Sequential replacements in an antibody Fv against a Streptococcus Rho termination factor N-terminal domain-containing protein

The most distinctive residue of this site was a helical lysine on the target, met in the starting design by a glutamate from the second heavy-chain CDR. The target was the Rho termination factor N-terminal domain-containing protein from Streptococcus; the sequence used may represent one domain of it. The binder was an antibody Fv, with chains denoted VH and VL and residues numbered sequentially along each. All structures and binding outcomes were computed with a model; none was measured.

Target sequence: MKKYIKENQVYTVQEGSELETQLIADGFEELAEDAKSELGKLNVKELTALALSHGLEVPEKAKKPEILKLLESNGVTIDE

Starting VH and VL sequences: VH: EVKLEESGGGLVQPGGSMKLSCAASGFTFDLYIMDWVRQSPEKGLEWVAEINIEKLGGAIHYAESVKGRFTVSRDDSKSSVYLQMNSLRAEDTGIYYCSGSSRSYWGQGTLVTVSA VL: QVVLTQSPGIMSASPGEKVTITCSASSSVDEMYWFQQKPGTSPKLWIYSTSNLASGVPARFRGSGSGTSYSLTISRMEAEDAATYYCQQNSDDSVTFGGGTKLEIK

The predicted pose of the binder on its target:
Amino acid sequence: MKKYIKENQVYTVQEGSELETQLIADGFEELAEDAKSELGKLNVKELTALALSHGLEVPEKAKKPEILKLLESNGVTIDE
Amino acid sequence: EVKLEESGGGLVQPGGSMKLSCAASGFTFDLYIMDWVRQSPEKGLEWVAEINIEKLGGAIHYAESVKGRFTVSRDDSKSSVYLQMNSLRAEDTGIYYCSGSSRSYWGQGTLVTVSA
Amino acid sequence: QVVLTQSPGIMSASPGEKVTITCSASSSVDEMYWFQQKPGTSPKLWIYSTSNLASGVPARFRGSGSGTSYSLTISRMEAEDAATYYCQQNSDDSVTFGGGTKLEIK
Repeated sequence: MKKYIKENQVYTVQEGSELETQLIADGFEELAEDAKSELGKLNVKELTALALSHGLEVPEKAKKPEILKLLESNGVTIDE
Repeated sequence: EVKLEESGGGLVQPGGSMKLSCAASGFTFDLYIMDWVRQSPEKGLEWVAEINIEKLGGAIHYAESVKGRFTVSRDDSKSSVYLQMNSLRAEDTGIYYCSGSSRSYWGQGTLVTVSA
Repeated sequence: QVVLTQSPGIMSASPGEKVTITCSASSSVDEMYWFQQKPGTSPKLWIYSTSNLASGVPARFRGSGSGTSYSLTISRMEAEDAATYYCQQNSDDSVTFGGGTKLEIK
């Protein structure tokens, strides 16, 4: 699902749909999706702290994608 | 709504001291690293200090330019972070922001002016 | 400590022009963050993890790069995009910002 905005009107549409194409043609602009983006905003130090605070084991010198996968697979989210 | 509100800024003479406060709400404060970032026309944005969560020992790191003069602390029961600034210099003049969640959220800033 | 050098320091663009702002790191970094700031306001997270747009950021923005060379691109300049843009990195025990790029509308 993607969101599009023009002049305070927001539509949520399926990616690749005819409605998406029509919205783009009518001058709507896509808004960034936020699902995965919430954890991905955190740097490695912050992600490590979050994982450890939830009792998860973080591999030594883990890279950000690895910690993100660990958090996501354990259902950890950040506060909204 | 996440809200960060800095306070305690003002005019201070070189060599003086000042304590900044930041009150946070709208998120689980004790789960996140908090930091201070300052901004001046001469240096732009400059990270100042961070403090890790208490559950992991509350580790603290400082920018080299403030090390030994500034002390960051947190009080999770009040959802607050503090910056004690000592031996202030003219180059410390700027807007001081409290930030969190890897700088996803910023307060409005508080102005510190160090001038004779 | 990693030094970030942004280029250009100031630029102007007409509506509809493509804009590219660069951020060069003194040593390799794993990712880049970008912030937008308008006068009288706090910085806002704009791009994280090199290429991901923060929530609510228009799709005309793009982040890219790796190693020591990163960029923020606007495919078609809009008047509302006039702001100062900062890059920022998180290596080891340090956080550093670029000097900023002031983007003006012609």

The central lysine was target Lys45, which formed a salt bridge with VH Glu50. Around it, VH Ile33 lay against target Lys45 and Glu46, VH Leu56 covered Ala49 and Leu52, and VH Ser102 hydrogen-bonded to the backbone of Asn43. On the light-chain side, VL Asp30 and Glu31 formed salt bridges with target Lys63 and Lys64, and VL Tyr33 and Tyr48 hydrogen-bonded along the segment from Ser37 to Asn43. Each mutant below was compared with the baseline, the best design predicted up to that point.

1. The first mutant combined VH Y32D (CDR-H1), VH S102H (CDR-H3), VL Y33W (CDR-L1) and VL Y48E (framework). In the baseline, VH Tyr32 packed against target Ile78, and VH Ser102 contacted Leu42 and hydrogen-bonded to the Asn43 backbone. VL Tyr33 hydrogen-bonded to the backbone of Lys41, Leu42 and Asn43 and to Lys64; VL Tyr48 hydrogen-bonded to Ser37 and lay against Gly40 and Lys41. The combination was predicted to be unfavorable for binding, and the baseline was retained. No reliable placement was obtained for the new side chains, and the loss could not be assigned to any one of them.

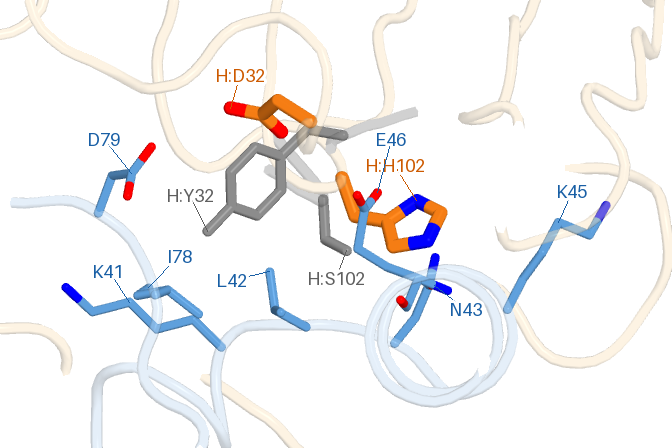
Close-up of VH S102H and Y32D, with the old side chains in gray, the new ones in orange and target residues, including Leu42, Asn43, Glu46 and Ile78, in blue. Only one of the repeated predictions is pictured each time, with dashes for its possible hydrogen bonds; some don't hold up in repeat predictions, and the text doesn't count them.

2. The replacement VH E50Q was made in CDR-H2, where Glu50 packed against target Lys45 and formed a salt bridge with it. With E50Q in place, the binder was predicted to bind the target worse, and Glu50 was kept. The model gave no dependable pose for Gln50. Glutamine is close to glutamate in size but uncharged, so loss of the ionic partner for Lys45 was the likely reason.

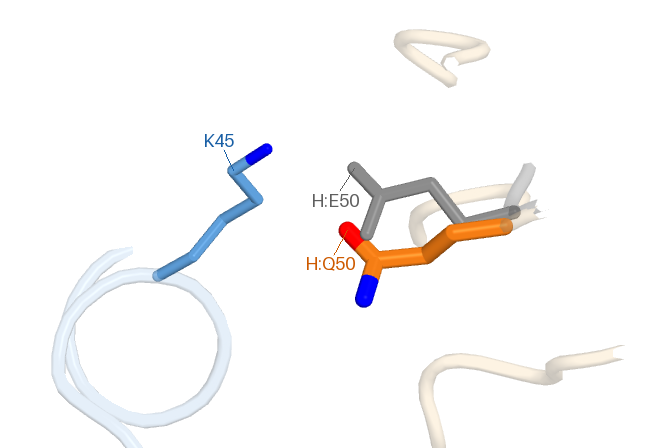
Close-up of VH E50Q beside target Lys45.

3. The replacement VH I33G removed a CDR-H1 side chain that lay against target Lys45 and Glu46; the Ile33 backbone also hydrogen-bonded to Glu46. The predicted binding outcome for I33G, with the baseline as the point of comparison, was a loss, and Ile33 stayed. Gly33 could not be placed with confidence. Glycine offers no side chain to cover this surface, which probably weakened the contact.

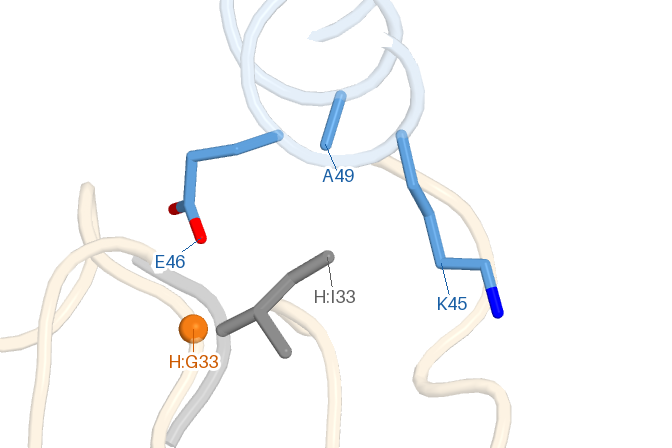
Close-up of VH I33G with target Lys45, Glu46 and Ala49.

4. The replacement VH S102F was made in CDR-H3, where the Ser102 side chain contacted target Leu42 and hydrogen-bonded to the Asn43 backbone. The S102F mutant's predicted grip on the target was much looser than before, and the baseline was unchanged. The position of Phe102 was not resolved reliably. Phenylalanine is far larger than serine and has no hydroxyl, so both bulk and lost polarity may have counted against it.

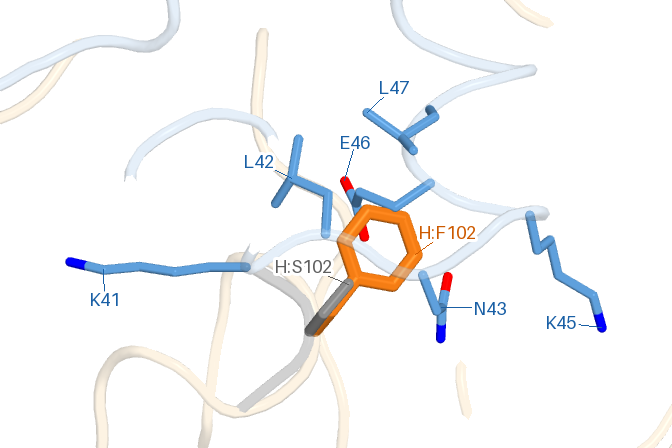
Close-up of VH S102F with target Lys41, Leu42, Asn43, Lys45, Glu46 and Leu47.

5. The replacement VL E31Q was made in CDR-L1, where Glu31 packed against target Lys64 and formed a salt bridge with it. E31Q was predicted to be unfavorable for binding, and Glu31 was retained. The model did not settle on a trustworthy pose for Gln31. As the replacement removed a negative charge opposite a lysine, loss of the salt bridge was the likely cause.

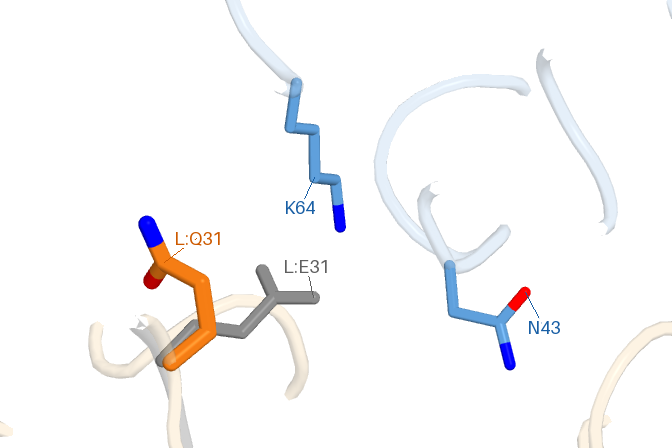
Close-up of VL E31Q with target Asn43 and Lys64.

6. The replacement VL N90D was made in CDR-L3, where Asn90 packed against target Asn43 and hydrogen-bonded to it. With N90D in place, the binder was predicted to bind the target better, and Asp90 entered the baseline. Asp90 kept both contacts with Asn43, while VL Tyr33 lost its hydrogen bond to the Leu42 backbone. These contacts did not explain the gain.

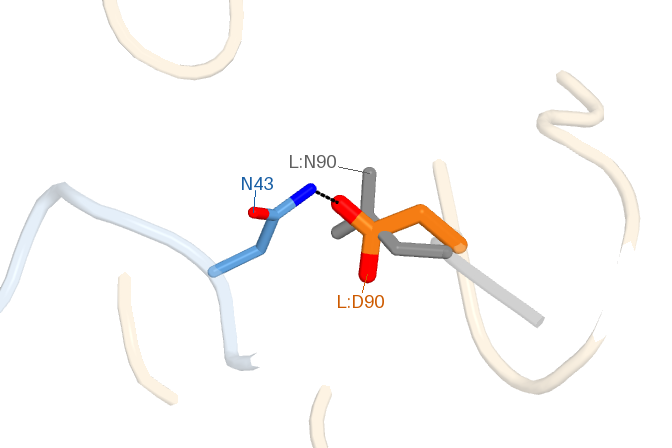
Close-up of VL N90D with target Asn43.

7. The replacement VH F27S was made in CDR-H1, where Phe27 made only marginal contact with target Asp79. The predicted outcome for F27S, relative to the baseline, was a large loss, and Phe27 was kept. Ser27 had no reliable placement. With so little direct contact to lose, the effect may have been indirect, through removal of a large aromatic side chain that helped support the VH loop.

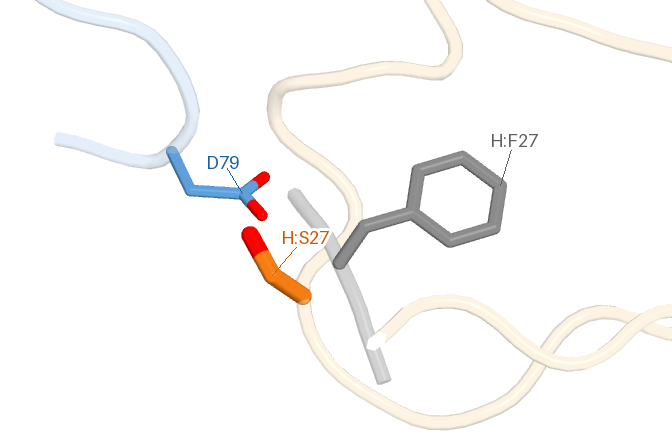
Close-up of VH F27S with target Asp79.

8. The replacement VH Y32W was made in CDR-H1. In the current baseline, Tyr32 lay against target Glu46 and Ile78, and its side chain hydrogen-bonded to Asp79 and to the Asp79 backbone. The Y32W mutant's predicted grip on the target was much looser than before, and Tyr32 remained. Trp32 was not positioned with confidence. Tryptophan lacks the tyrosine hydroxyl, so weaker hydrogen bonding at Asp79 may have contributed in this background.

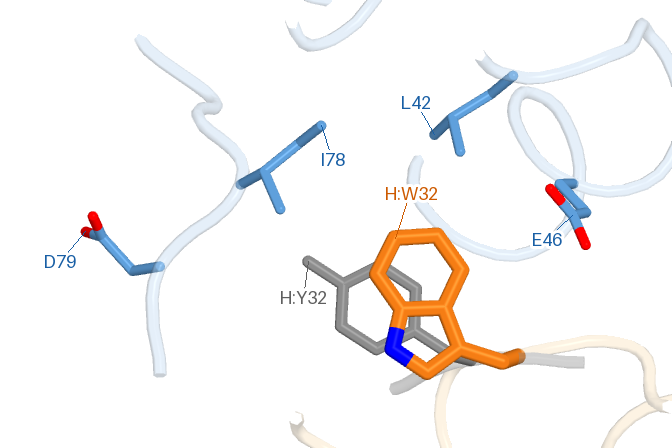
Close-up of VH Y32W with target Leu42, Glu46, Ile78 and Asp79.

9. The replacement VH E50D shortened the CDR-H2 side chain that packed against target Lys45 and formed a salt bridge with it. E50D was predicted to be neutral for binding, and the baseline kept Glu50. The pose shifted: Asp50 preserved the salt bridge but not the packing, while VH His61 gained a hydrogen bond to Lys45. Retention of the negative charge probably accounted for the tolerance.

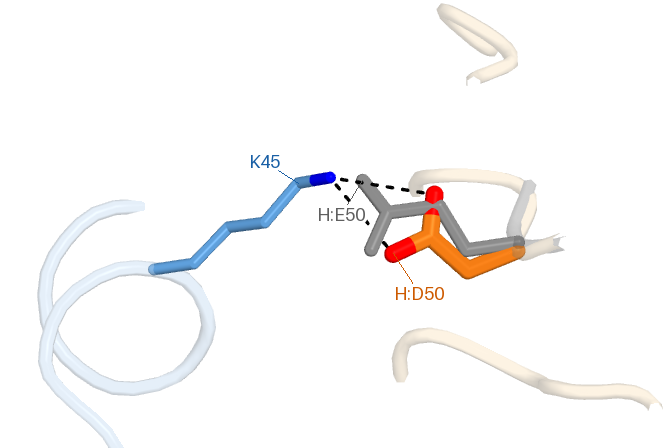
Close-up of VH E50D with target Lys45, the old binder being laid onto the new pose.

10. The next mutant combined VH E50D with VH S101R and S104V in CDR-H3 and VL S91D in CDR-L3. Glu50 engaged target Lys45 as before; VH Ser101 only grazed Leu42 and Glu46, VH Ser104 only grazed Lys41, and VL Ser91 had no lasting contact. With all four in place, the binder was predicted to bind the target better, and all four joined the baseline. Asp50 kept its salt bridge, Arg101 formed salt bridges with target Glu38 and Glu80 and covered Leu42 and Ile78, and Val104 lay against Lys41. VH His61 hydrogen-bonded to Lys45 and VL Ser55 to Lys41, whereas Asp91 remained without lasting contact. The new charge pairing of Arg101 was a plausible contributor, but its share was not isolated.

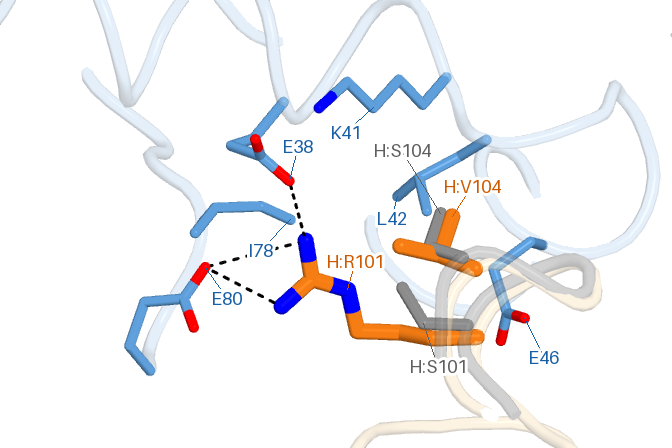
Close-up of VH S101R and S104V with target Glu38, Lys41, Leu42, Glu46, Ile78 and Glu80.

11. This mutant combined VH F27Y and L31I in CDR-H1 with VH D50I and L56N in CDR-H2. Phe27 brushed target Glu80, Leu31 made slight contact with Glu46, Ser53 and Asp79, Asp50 held Lys45 in a salt bridge, and Leu56 covered Ala49 and Leu52. The predicted outcome, relative to the baseline, was a large loss, and none of the four was adopted. Ile50 only skimmed Lys45 and Asn56 kept only Leu52, while Tyr27 still brushed Glu80 and Ile31 packed against Ser53. VH Ile33 and Ile53 gained contact with Ala49, and VL Ser55 with Asp34, but the His61 bond to Lys45 and the VL Tyr33 bonds to the Lys41 and Asn43 backbones disappeared. Loss of the charge at position 50 probably contributed, although the effects were not separated.

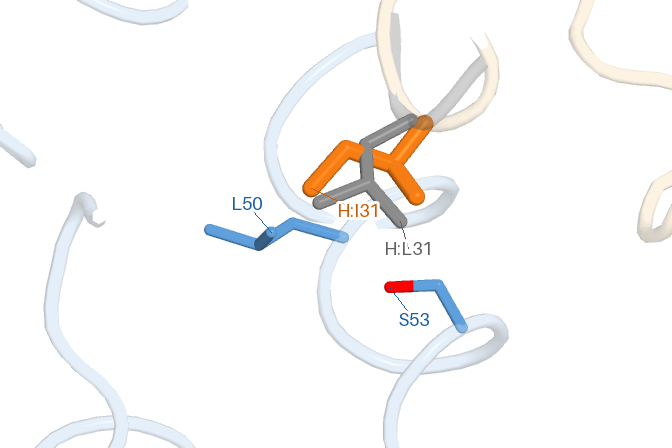
Close-up of VH L31I with target Leu50 and Ser53, the old binder being laid onto the new pose.

12. The replacement VH S102V returned to CDR-H3. In this baseline, Ser102 packed against target Leu42 and Asn43; its side chain hydrogen-bonded to Asn43, the Asn43 backbone and Glu46, and its own backbone also bonded to Glu46. The S102V mutant's predicted grip on the target was much looser than before, and Ser102 was kept. Val102 lacked a dependable pose. Valine cannot form side-chain hydrogen bonds, which probably explained much of the loss.

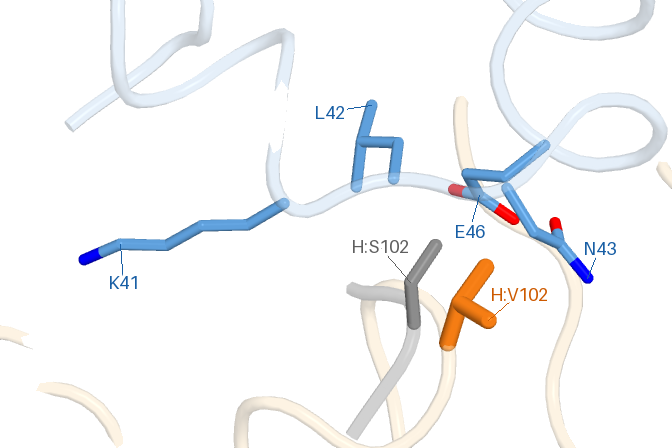
Close-up of VH S102V with target Lys41, Leu42, Asn43 and Glu46.

13. The replacement VH S102L was tested against the same Ser102 network with target Leu42, Asn43 and Glu46. S102L was predicted to be strongly unfavorable for binding, and the baseline was again unchanged. Leu102 was not placed reliably. Leucine is both larger than serine and nonpolar, so it probably could not replace the hydrogen bonds.

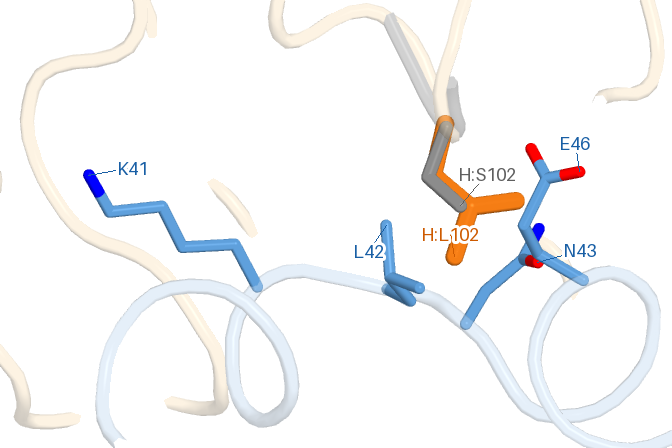
Close-up of VH S102L with target Lys41, Leu42, Asn43 and Glu46.

14. The replacement VH G26R was made in CDR-H1, where Gly26 came only marginally near target Glu80. With G26R in place, the binder was predicted to bind the target about the same, and Gly26 was retained. Arg26 found no lasting partner on the target. Elsewhere, the VL Asp92 backbone gained a hydrogen bond to Lys45, while VL Ser55 lost its bond to Lys41. The absence of a stable contact for Arg26 was consistent with the small effect.

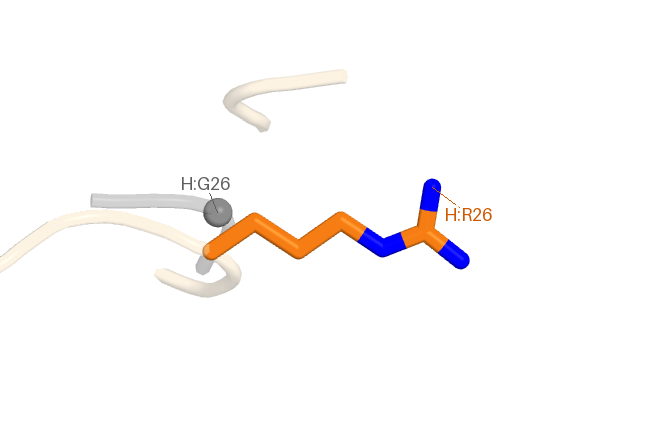
Close-up of VH G26R, with no target residue close enough to be drawn.

15. The replacement VH Y32W was repeated in the current baseline, where Tyr32 packed against target Glu46 and its side chain hydrogen-bonded to the Asp79 backbone. The predicted outcome for Y32W, relative to the baseline, was a gain, and Trp32 was adopted. Trp32 gave up that hydrogen bond but covered Leu42, Glu46 and Ile78. Its larger aromatic surface probably favored this packing. The same replacement had fared much worse before the four changes of paragraph 10, so its value appeared to depend on context.

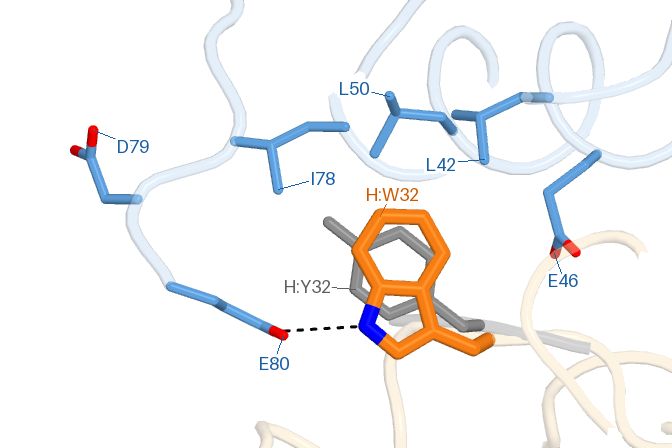
Close-up of VH Y32W with target Leu42, Glu46, Leu50, Ile78, Asp79 and Glu80.

16. This mutant combined VH T28S, W32F and I33Y in CDR-H1 with VH D50E in CDR-H2. Thr28 brushed target Glu80, Trp32 covered Leu42, Glu46 and Ile78, Ile33 lay against Lys45 and Glu46 with a backbone hydrogen bond to Glu46, and Asp50 paired with Lys45. The mutant's predicted grip on the target was much looser than before, and none of the four was adopted. Ser28 had no lasting contact, and Phe32 lost Leu42. Tyr33 kept the earlier contacts and added packing and a hydrogen bond at Asn43; Glu50 kept the salt bridge and added packing, but the His61 bond to Lys45 was lost. These mixed contacts did not account for so large a loss.

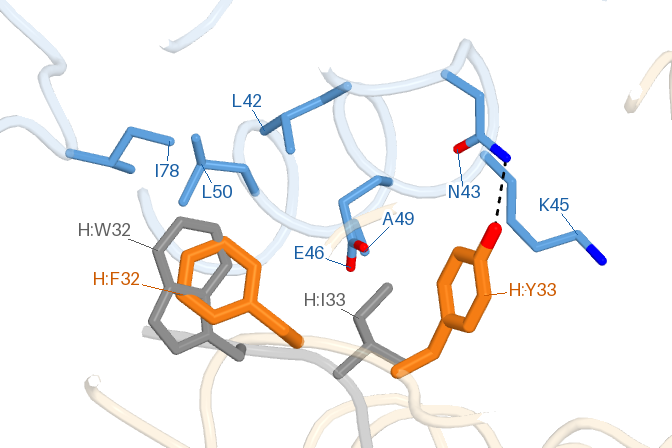
Close-up of VH W32F and I33Y with target residues including Leu42, Asn43, Lys45, Glu46 and Ile78.

17. The replacement VL N52S was made in CDR-L2, where Asn52 had no lasting contact with the target. N52S was predicted to be neutral for binding, and Asn52 was kept. Ser52 likewise made no lasting contact, which was consistent with a position outside the working interface.

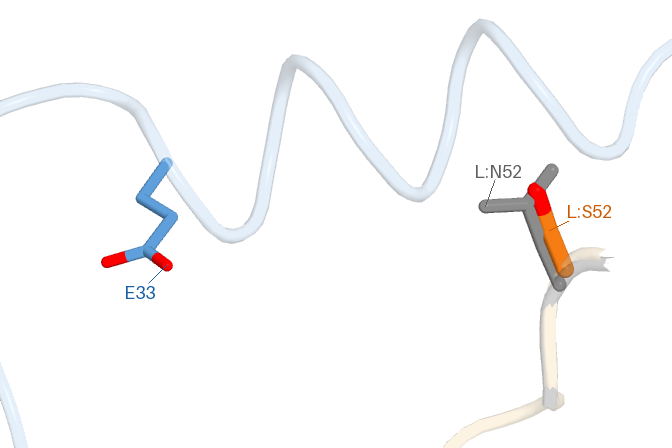
Close-up of VL N52S with target Glu33.

The best predicted design therefore carried VH Y32W, E50D, S101R and S104V with VL N90D and S91D. It was predicted to bind far better than the starting design.

Final VH and VL sequences: VH: EVKLEESGGGLVQPGGSMKLSCAASGFTFDLWIMDWVRQSPEKGLEWVADINIEKLGGAIHYAESVKGRFTVSRDDSKSSVYLQMNSLRAEDTGIYYCSGRSRVYWGQGTLVTVSA VL: QVVLTQSPGIMSASPGEKVTITCSASSSVDEMYWFQQKPGTSPKLWIYSTSNLASGVPARFRGSGSGTSYSLTISRMEAEDAATYYCQQDDDDSVTFGGGTKLEIK

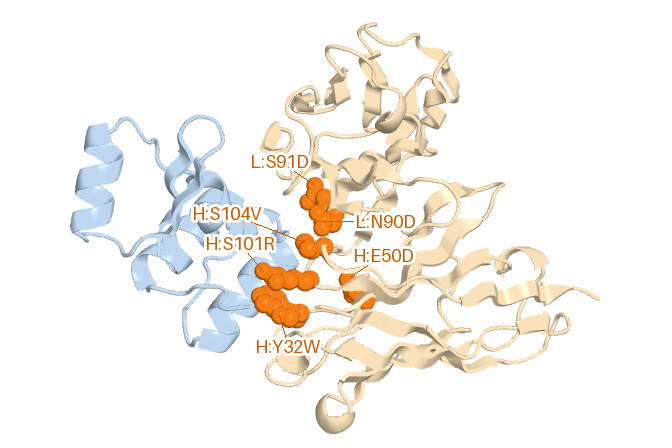
The whole final complex, with the target in pale blue, the binder in pale orange and the side chains that differ from the start as orange spheres.

The predictions favored a binder that matched the target's charges while covering its small hydrophobic patches. Target Lys45 called for an acidic side chain at VH 50: aspartate and glutamate performed alike when exchanged alone, whereas neutral glutamine was worse. Target Lys64 similarly favored glutamate over glutamine at VL 31. At VH 102, a small, polar serine suited Asn43 and Glu46; phenylalanine, valine and leucine each lost heavily, and histidine appeared only in an unfavorable combination. At VH 33, isoleucine was preferred to glycine, while tyrosine was tested only among other changes.

VH 32 favored a broad aromatic side chain over Leu42, Glu46 and Ile78, but tryptophan helped only in the later background. Arginine at VH 101, facing Glu38 and Glu80, and valine at VH 104, beside Lys41, were promising but unproven individually. VL 90 favored aspartate over asparagine for reasons the contacts left open. VH 27 favored an aromatic residue over serine despite its slight contact. Changes at VH 26 and VL 52 offered little. The main features to avoid were loss of acidic charge opposite the lysines, bulky or nonpolar side chains at VH 102, and an empty position at VH 33.